The target is the sulfur carrier protein ThiS from Idiomarina.

Target sequence: MQITVNGKPETVNNSLRLSEFFEHQQINTAAIAVAVNGVVIHRENWHEHRLNNDDSLTIIQAVAGG

Starting antibody Fv, with VH and VL each numbered sequentially: VH: EVQLVQSGAEVKKPGASVKVSCKASGYTFTRYTIHWVRQAPGQGLEWIGYIIIRDGETTYARKFQGRVTMTADTSTSTVYMELSSLRSEDTAVYYCARYDRSRGALSAYWGQGTLVTVSS VL: DVQVTQSPSSLSASVGDRVTITCRSSQSDPLYAAFAVYSWYLHKPGKAPQLLIYEASNRVSGVPDRFSGSGSGTDFTLTISSLQPEDFATYYCQQEFLDIRTFGQGTKVEIK

A model of the two together, with the target as the first chain:
């Protein structure tokens, strides 16, 4: 499926969880926030939140720590 | 019935450590995150941090980074919060609380609180 | 270091009054402010805090409809439309930002 991450298109596996997306992209998840289609997804929910085709992700990140 | 039962009151000297336990029952322990909150006498609520039970990941408030450690024992369904290098301003009632994932907030399920007194 | 400030620190009101409590964040950057999430808690001495409002405006099931939350940007409010005797308590807002939770200093509501 295809999603947008900070305005950039990405191709990912179908039904990918948000936690799996971060792992696959090797994103350092210390001090980040993510919104999917304008809705903030809390870190405690990343394991359960599944991405859908055409989802728009916005990720912000501070300097590491956590 | 969901319950969080904390260990008893503790009296400590400055420079010591304290380890408070929070035993969970009535739900699937590994499915939830546990937060710790404290309230010093005459003061408001202060968030300390959380532990995601499933994988042991922790996040701590900056004020406590380096002094607090949270762990979980899934065999006993118990979370621990250890605070080191205690000071008199660490005197407070310490609470564990279960996170409500659907609301993105702390639930109605809180431990009864543990008084930690730090005095010379 | 985001600070969350409640106003007023305390108030005194009569049964039936409309009460409004505000919560303001020191985070003014619009990009980062959009990632802050707010909740409201009620706390009575000797009891656990009770969640009233989550995600700024959603009332928890079982919380009376006289409680409402609203807000945008850095300013958020809790309103009690008709104060009842059981509503005397200290109220806290909580901001979540980058996985850090910050409580406001609290607002003590006293019933005349």
């Amino acid at each position: 499926m295809q999603i947008t991450v900070n305005g950039k298109p990405e191709t990912v596996n179908n039904s990918l969880r948000l936690s799996e997306f971060f792992e696959h992209q090797q994103i350092n998840t210390a001090a980040i926030a993510v919104a999917v289609n304008g809705v903030v997804i809390h870190r405690e929910n990343w394991h359960e939140h599944r991405l859908n085709n055409d989802d728009s992700l916005t990720i912000i990140q501070a300097v590491a720590g956590g | 019935e969901v319950q969080l039962v904390q260990s008893g009151a503790e009296v400590k000297k400055p420079g010591a450590s304290v380890k408070v336990s929070c035993k969970a029952s009535g739900y699937t322990f590994t499915r939830y995150t546990i937060h710790w909150v404290r309230q010093a006498p005459g003061q408001g609520l202060e968030w300390i941090g959380y532990i995601i039970i499933r994988d042991g990941e922790t996040t701590y408030a900056r004020k406590f980074q380096g002094r607090v450690t949270m762990t979980a024992d899934t065999s006993t369904s118990t979370v621990y919060m250890e605070l080191s290098s205690l000071r008199s301003e660490d005197t407070a009632v310490y609470y564990c609380a279960r996170y409500d994932r659907s609301r993105g907030a702390l639930s109605a399920y809180w431990g009864q609180g543990t008084l930690v007194t730090v005095s010379s | 270091d985001v600070q969350v400030t409640q106003s007023p620190s305390s108030l005194s009101a009569s049964v039936g009054d409309r009460v409004t409590i505000t919560c303001r964040s020191s985070q003014s950057d619009p990009l980062y402010a959009a990632f802050a999430v707010y909740s409201w808690y009620l706390h009575k001495p000797g009891k656990a805090p009770q969640l009233l409002i989550y995600e700024a405006s959603n009332r928890v099931s079982g919380v009376p409809d006289r409680f409402s939350g609203s807000g945008s940007g850095t300013d958020f409010t809790l309103t009690i439309s008709s104060l009842q005797p059981e509503d005397f308590a200290t109220y806290y807002c909580q901001q979540e930002f980058l996985d850090i939770r910050t409580f406001g200093q609290g607002t003590k509501v006293e019933i005349k």

Every structure and outcome below is a computed view of the interface, not a laboratory measurement.

## Mutant 1: VL V37F

VL Val37, in CDR-L1, rests against target Val40 and His42. With V37F in place, predicted binding is about the same as for the starting design, which remains the current lead. Phenylalanine touches the same residues, so the site appears to accept a ring without rewarding it.

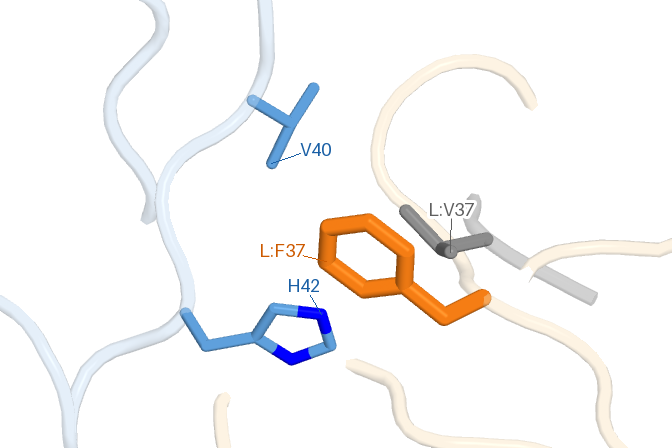
VL V37F beside target Val40 and His42, with the old side chain in gray, the new one in orange and target residues in blue. Throughout, dashed lines are the polar contacts of just the one model drawn; a bond that most other predictions lack is treated as absent in the text.

## Mutant 2: VL V37Y + VL L98W

VL Val37 is now replaced together with VL Leu98, a CDR-L3 residue that contacts target Ile32, Ala33 and Ala62. In this binder, the pair reduces predicted binding. No reliable pose emerges, and either bulky replacement could be responsible.

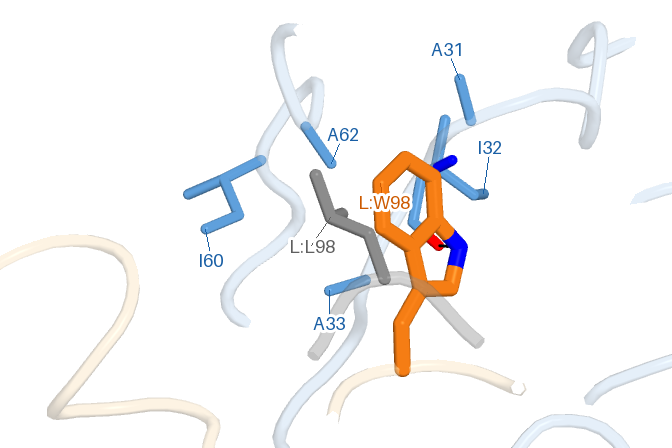
VL L98W with target Ala31, Ile32, Ala33, Ile60 and Ala62.

## Mutant 3: VL E96A

VL Glu96, in CDR-L3, lies against target His42 and hydrogen-bonds to it. With E96A in place, the target is predicted to be engaged worse than by the current lead. The bound arrangement is uncertain, but an alanine side chain cannot make that hydrogen bond, which probably explains the loss.

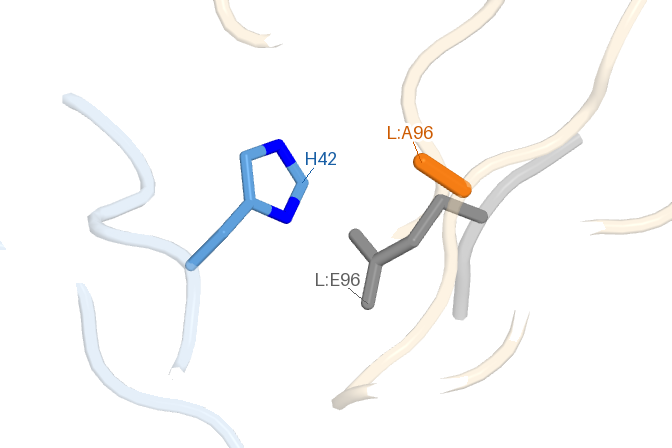
VL E96A beside target His42.

## Mutant 4: VL F35M + VL R101N

VL Phe35, in CDR-L1, covers the target strand residues Ala33, Val34, Ala35, Thr58 and Ile60, while VL Arg101, in CDR-L3, forms a salt bridge with target Glu44. With both changes in place, computed binding is about the same as for the current lead, and neither is kept.

Methionine covers the same patch, as suits a flexible nonpolar side chain, whereas asparagine makes no lasting contact. Either the salt bridge is dispensable in this setting or methionine offsets its loss.

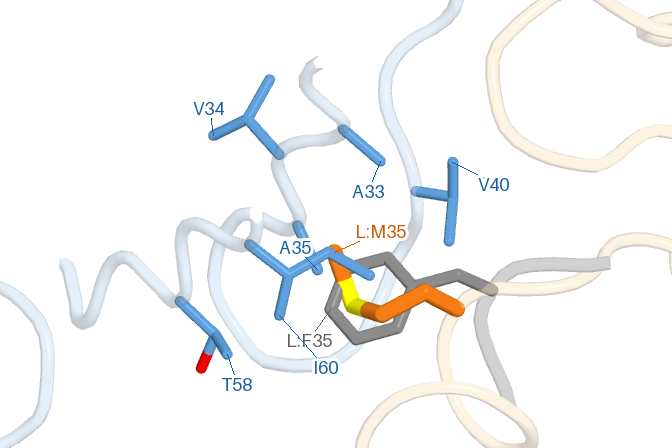
VL F35M with target Ala33, Val34, Ala35, Val40, Thr58 and Ile60.

## Mutant 5: VH R54H

VH Arg54, in CDR-H2, leans on His47 in a target loop. R54H does not appreciably alter predicted binding, and the current lead stands. Histidine keeps that contact, suggesting that arginine's length and charge matter little here. Added contacts elsewhere, such as VH Tyr99 with target Asn45, bring no evident gain.

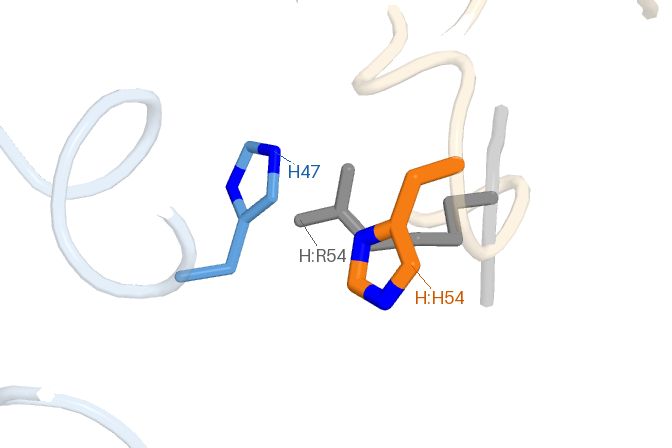
VH R54H beside target His47.

## Mutant 6: VL L98F

VL Leu98 sits against target Ile32, Ala33 and Ala62, where strands meet loops. With L98F in place, the target is predicted to be engaged better, and this mutant becomes the current lead.

Phenylalanine keeps those contacts and also reaches target Ala31, Ile60 and Gln61. Next door, VL Asp99 gains a hydrogen bond to the backbone of target Arg43. Fuller coverage of a mostly nonpolar surface is the likely benefit.

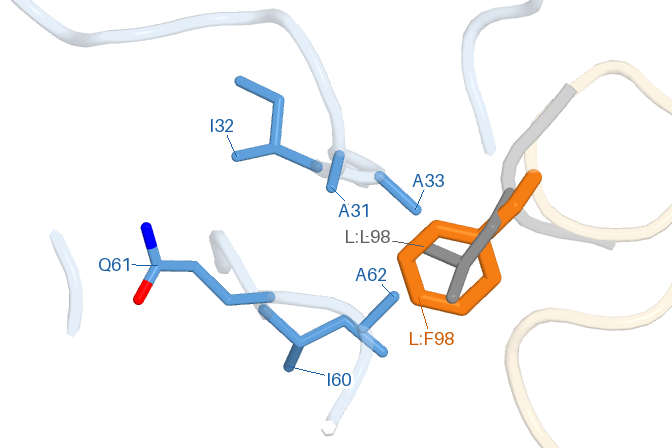
VL L98F with target Ala31 to Ala33 and Ile60 to Ala62.

## Mutant 7: VL R101T

VL Arg101 pairs its positive charge with Glu44 on a target helix. With R101T in place, predicted binding is far weaker than for the current lead, and the binder cannot be placed with confidence.

Threonine cannot form the salt bridge, but neither can the asparagine tolerated in mutant 4. Threonine's branched shape or the different residues at VL 35 and 98 may therefore matter as well.

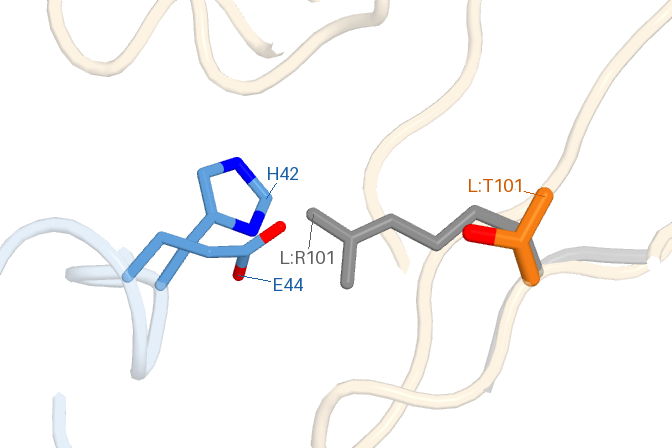
VL R101T laid onto the earlier design's pose, with target His42 and Glu44.

## Mutant 8: VH Y50P + VL V37G

VH Tyr50, in CDR-H2, flanks target Glu44, and VL Val37 meets target Val40 and His42. Together, the changes reduce computed binding. The pose is unresolved. Both remove packing surface and could disturb the backbone, so their effects cannot be separated.

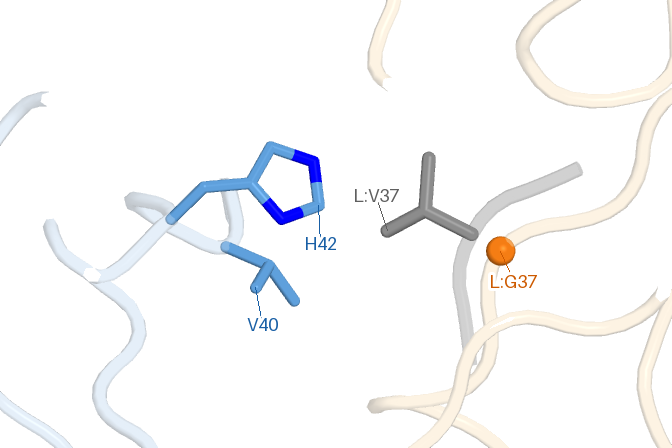
VL V37G beside target Val40 and His42.

## Mutant 9: VL Y32T

In the current lead, VL Tyr32 of CDR-L1 touches target Ile60, Gln61 and Val63 and hydrogen-bonds to the Gln61 backbone. With Y32T in place, modelled engagement of the target is worse. Threonine retains only the Ile60 contact and seems too short to reach the rest, despite having a hydroxyl of its own.

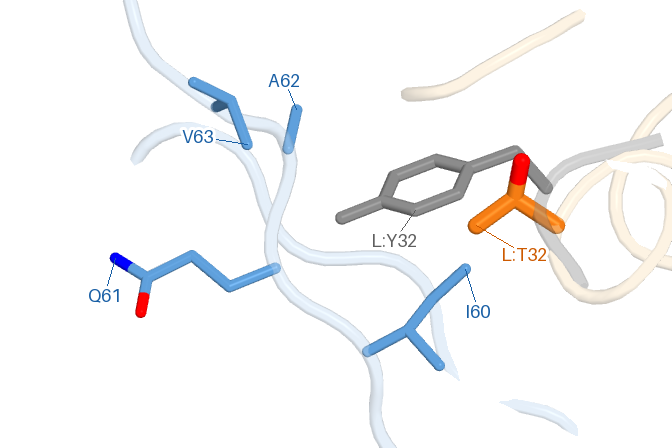
VL Y32T with target Ile60, Gln61, Ala62 and Val63.

## Mutant 10: VH G104Y

VH Gly104, in CDR-H3, only grazes target His42. With G104Y in place, binding is expected to be weaker than for the current lead. There is no dependable structure to inspect, but the ring may lack room, or the loop may need glycine's flexibility.

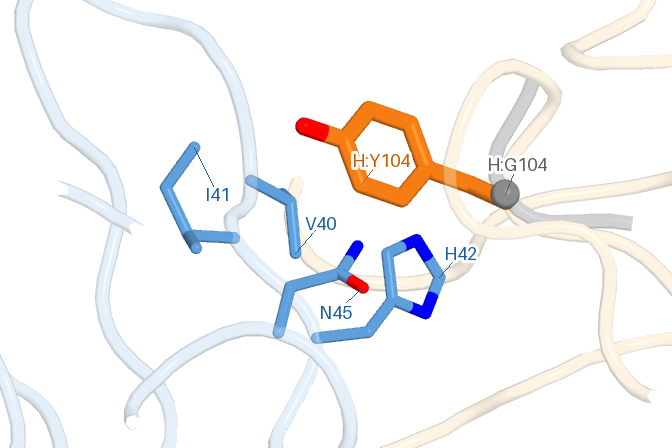
VH G104Y with target Val40, Ile41, His42 and Asn45.

## Mutant 11: VH Y50S + VL F98W

VH Tyr50 borders target Glu44, while VL Phe98 spans target Ala31 to Ala33 and Ile60 to Ala62. In this binder, the two changes lower predicted binding.

Serine has no stable contact with the target. Tryptophan gains a hydrogen bond to the target Ile32 backbone but gives up Ala33, Ile60 and Gln61. VH Thr33 and His35 also lose hold of target Glu44, while VH Arg101 picks up target His42. The interface seems to rearrange unfavorably, and either change could be the cause.

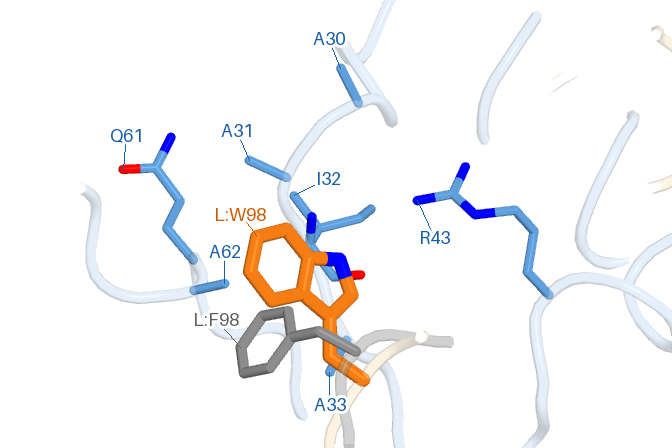
VL F98W with target Ala30 to Ala33, Arg43, Gln61 and Ala62.

## Mutant 12: VL V37Y

VL Val37, which contacts target Val40 and His42, now becomes tyrosine with no accompanying change. The target is predicted to be engaged far worse than by the current lead, and no trustworthy pose results.

Since phenylalanine is tolerated in mutant 1, a ring alone is not the explanation. The extra hydroxyl may be hard to bury, or the site may be less accommodating with VL Phe98 present.

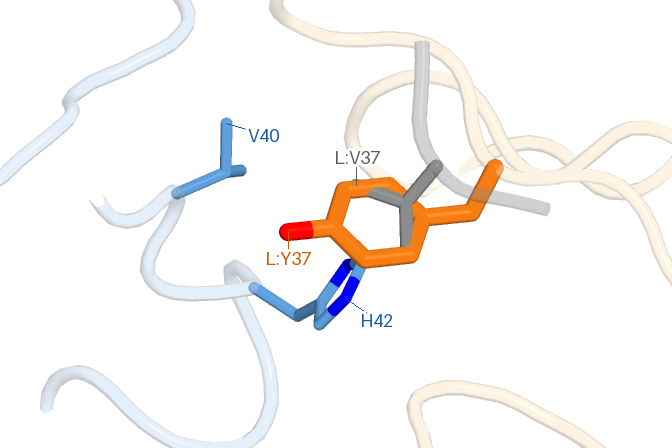
VL V37Y beside target Val40 and His42.

## Mutant 13: VH G104T + VL Y32N

VH Gly104 brushes target His42, and VL Tyr32 lies along target Ile60, Gln61 and Val63. With both replaced, predicted binding is weaker than for the current lead. The complex is too uncertain to assign contacts, though the result agrees with the losses at each position in mutants 9 and 10.

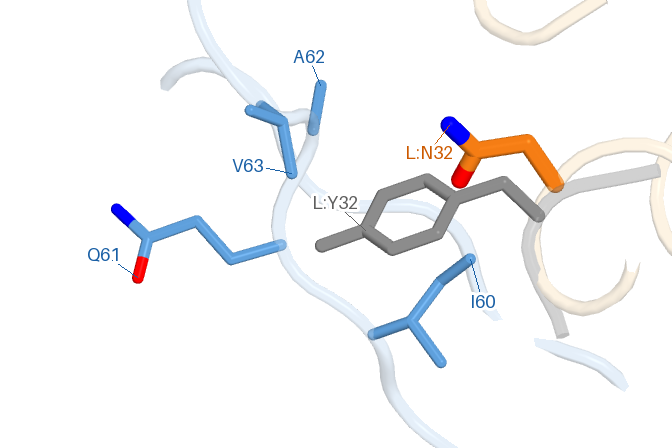
VL Y32N with target Ile60, Gln61, Ala62 and Val63.

## Mutant 14: VL D99G

VL Asp99, in CDR-L3, holds target Arg43 through packing, a salt bridge and a hydrogen bond to its backbone. In this binder, D99G boosts predicted binding, and the mutant becomes the current lead.

Glycine makes no persistent contact, but VH Glu57 now forms a salt bridge with target Arg43. The arginine thus keeps a partner while the binder sheds a negative charge in the neighborhood of target Glu44. That relief, or greater freedom in the loop, may explain the gain.

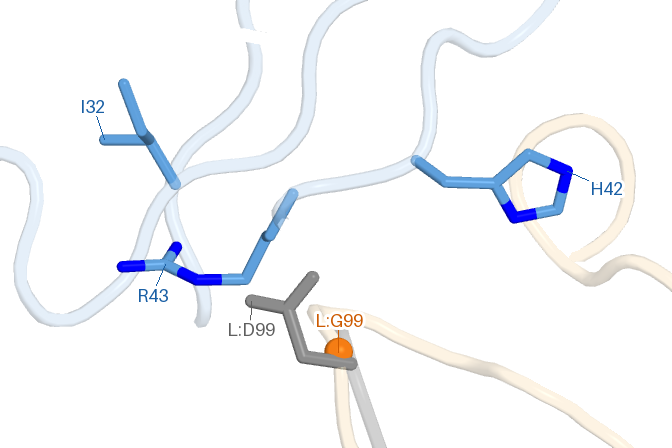
VL D99G with target Ile32, His42 and Arg43.

## Mutant 15: VL Y32L

VL Tyr32 now contacts target Ile60 and Val63 and still bonds to the Gln61 backbone. With Y32L in place, modelled engagement is far worse than for the current lead. Leucine scarcely reaches Ile60, suggesting that nonpolar character cannot substitute for tyrosine's length, flat ring and hydroxyl.

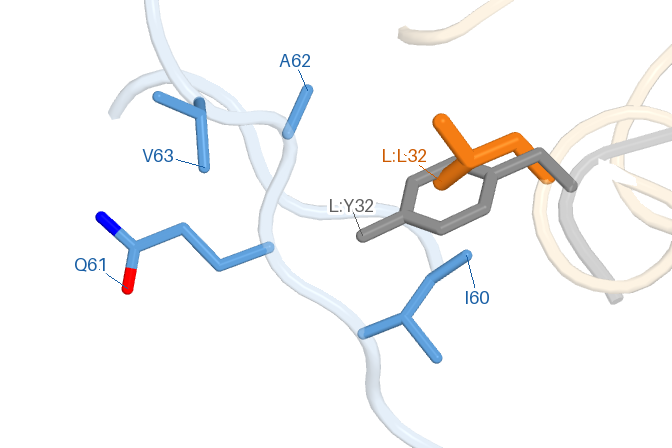
VL Y32L with target Ile60, Gln61, Ala62 and Val63.

## Mutant 16: VH Y50H

VH Tyr50 presses against target Glu44. With Y50H in place, computed binding is far weaker than for the current lead. Histidine still touches Glu44, and the salt bridge to target Glu48 passes from VH Arg101 to VH Arg54. These contacts do not explain so large a drop.

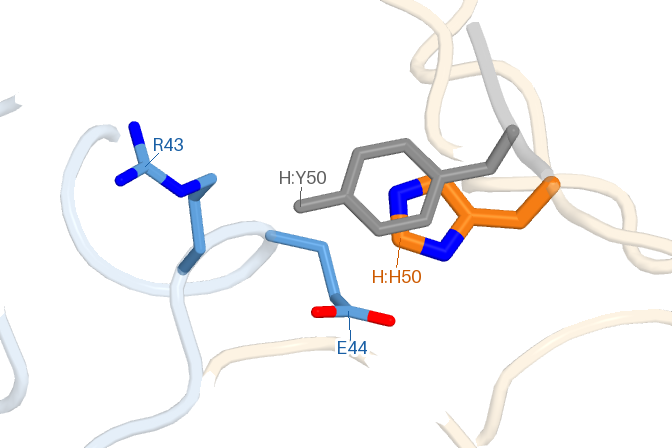
VH Y50H beside target Arg43 and Glu44.

## Mutant 17: VH T33A + VL F98M

VH Thr33, in CDR-H1, touches target Glu44, and VL Phe98 covers target Ala31 to Ala33 and Ile60 to Ala62. Together, the changes boost predicted binding, and both enter the current lead.

Methionine covers the same residues as phenylalanine. Alanine stays against target Glu44, joined by VH Ile52, while VH Arg101 loses its packing against target Glu48 but keeps the salt bridge. A smaller residue may let Glu44 settle in, or methionine may mold better to its patch, but neither change is tested alone.

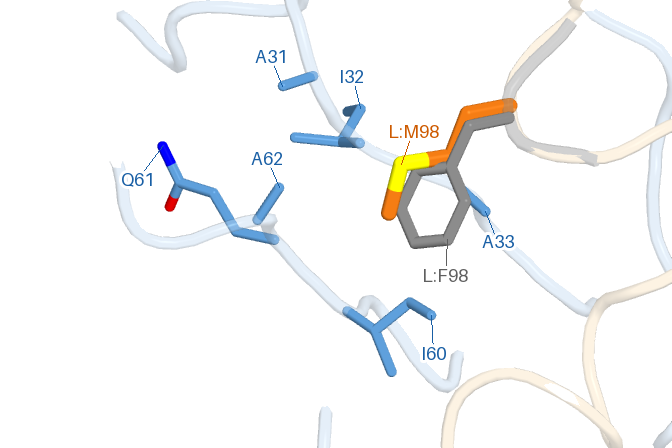
VL F98M with target Ala31 to Ala33 and Ile60 to Ala62.

## The design and its target

The best design overall is mutant 17, which differs from the start by VH T33A + VL L98M + VL D99G and is predicted to bind far better.

Final sequence: VH: EVQLVQSGAEVKKPGASVKVSCKASGYTFTRYAIHWVRQAPGQGLEWIGYIIIRDGETTYARKFQGRVTMTADTSTSTVYMELSSLRSEDTAVYYCARYDRSRGALSAYWGQGTLVTVSS VL: DVQVTQSPSSLSASVGDRVTITCRSSQSDPLYAAFAVYSWYLHKPGKAPQLLIYEASNRVSGVPDRFSGSGSGTDFTLTISSLQPEDFATYYCQQEFMGIRTFGQGTKVEIK

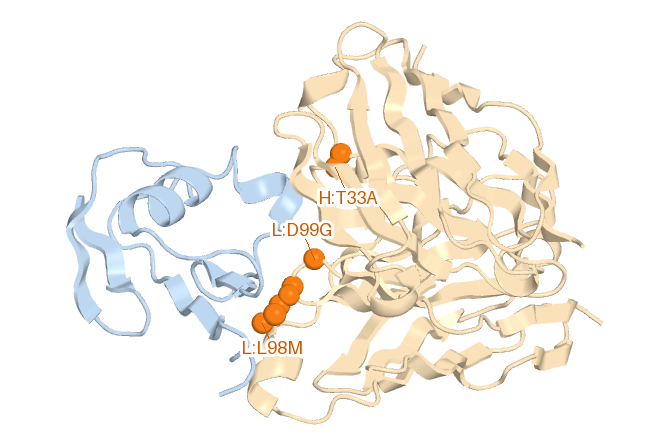
The whole final complex, with the target in pale blue, the binder in pale orange and side chains that differ from the start as orange spheres.

On the strands of ThiS, around Ala33 and Ile60, the predictions favor broad nonpolar coverage. VL 98 does better with phenylalanine than leucine, and better again with methionine when VH Ala33 accompanies it. Phenylalanine or methionine at VL 35 covers the adjoining surface, and VL 32 favors tyrosine over every replacement tried. Against target Val40 and His42, valine suffices at VL 37, with VL Glu96 supplying a hydrogen bond to the histidine.

Around the target helix, the predictions favor polar partners supported by aromatic packing. Target Glu44 lies against VH Tyr50 and Tyr99, with a hydrogen bond to VH His35 and a salt bridge to VL Arg101. Target Arg43 pairs with VH Glu57 when VL 99 is glycine, and in the nearby loop target Glu48 pairs with VH Arg31 and Arg101.

The single changes that the predictions disfavor are tyrosine at VL 37 or VH 104, alanine at VL 96, threonine at VL 101, histidine at VH 50, and threonine or leucine at VL 32. Tryptophan at VL 98 is also suspect, although it appears only alongside other changes.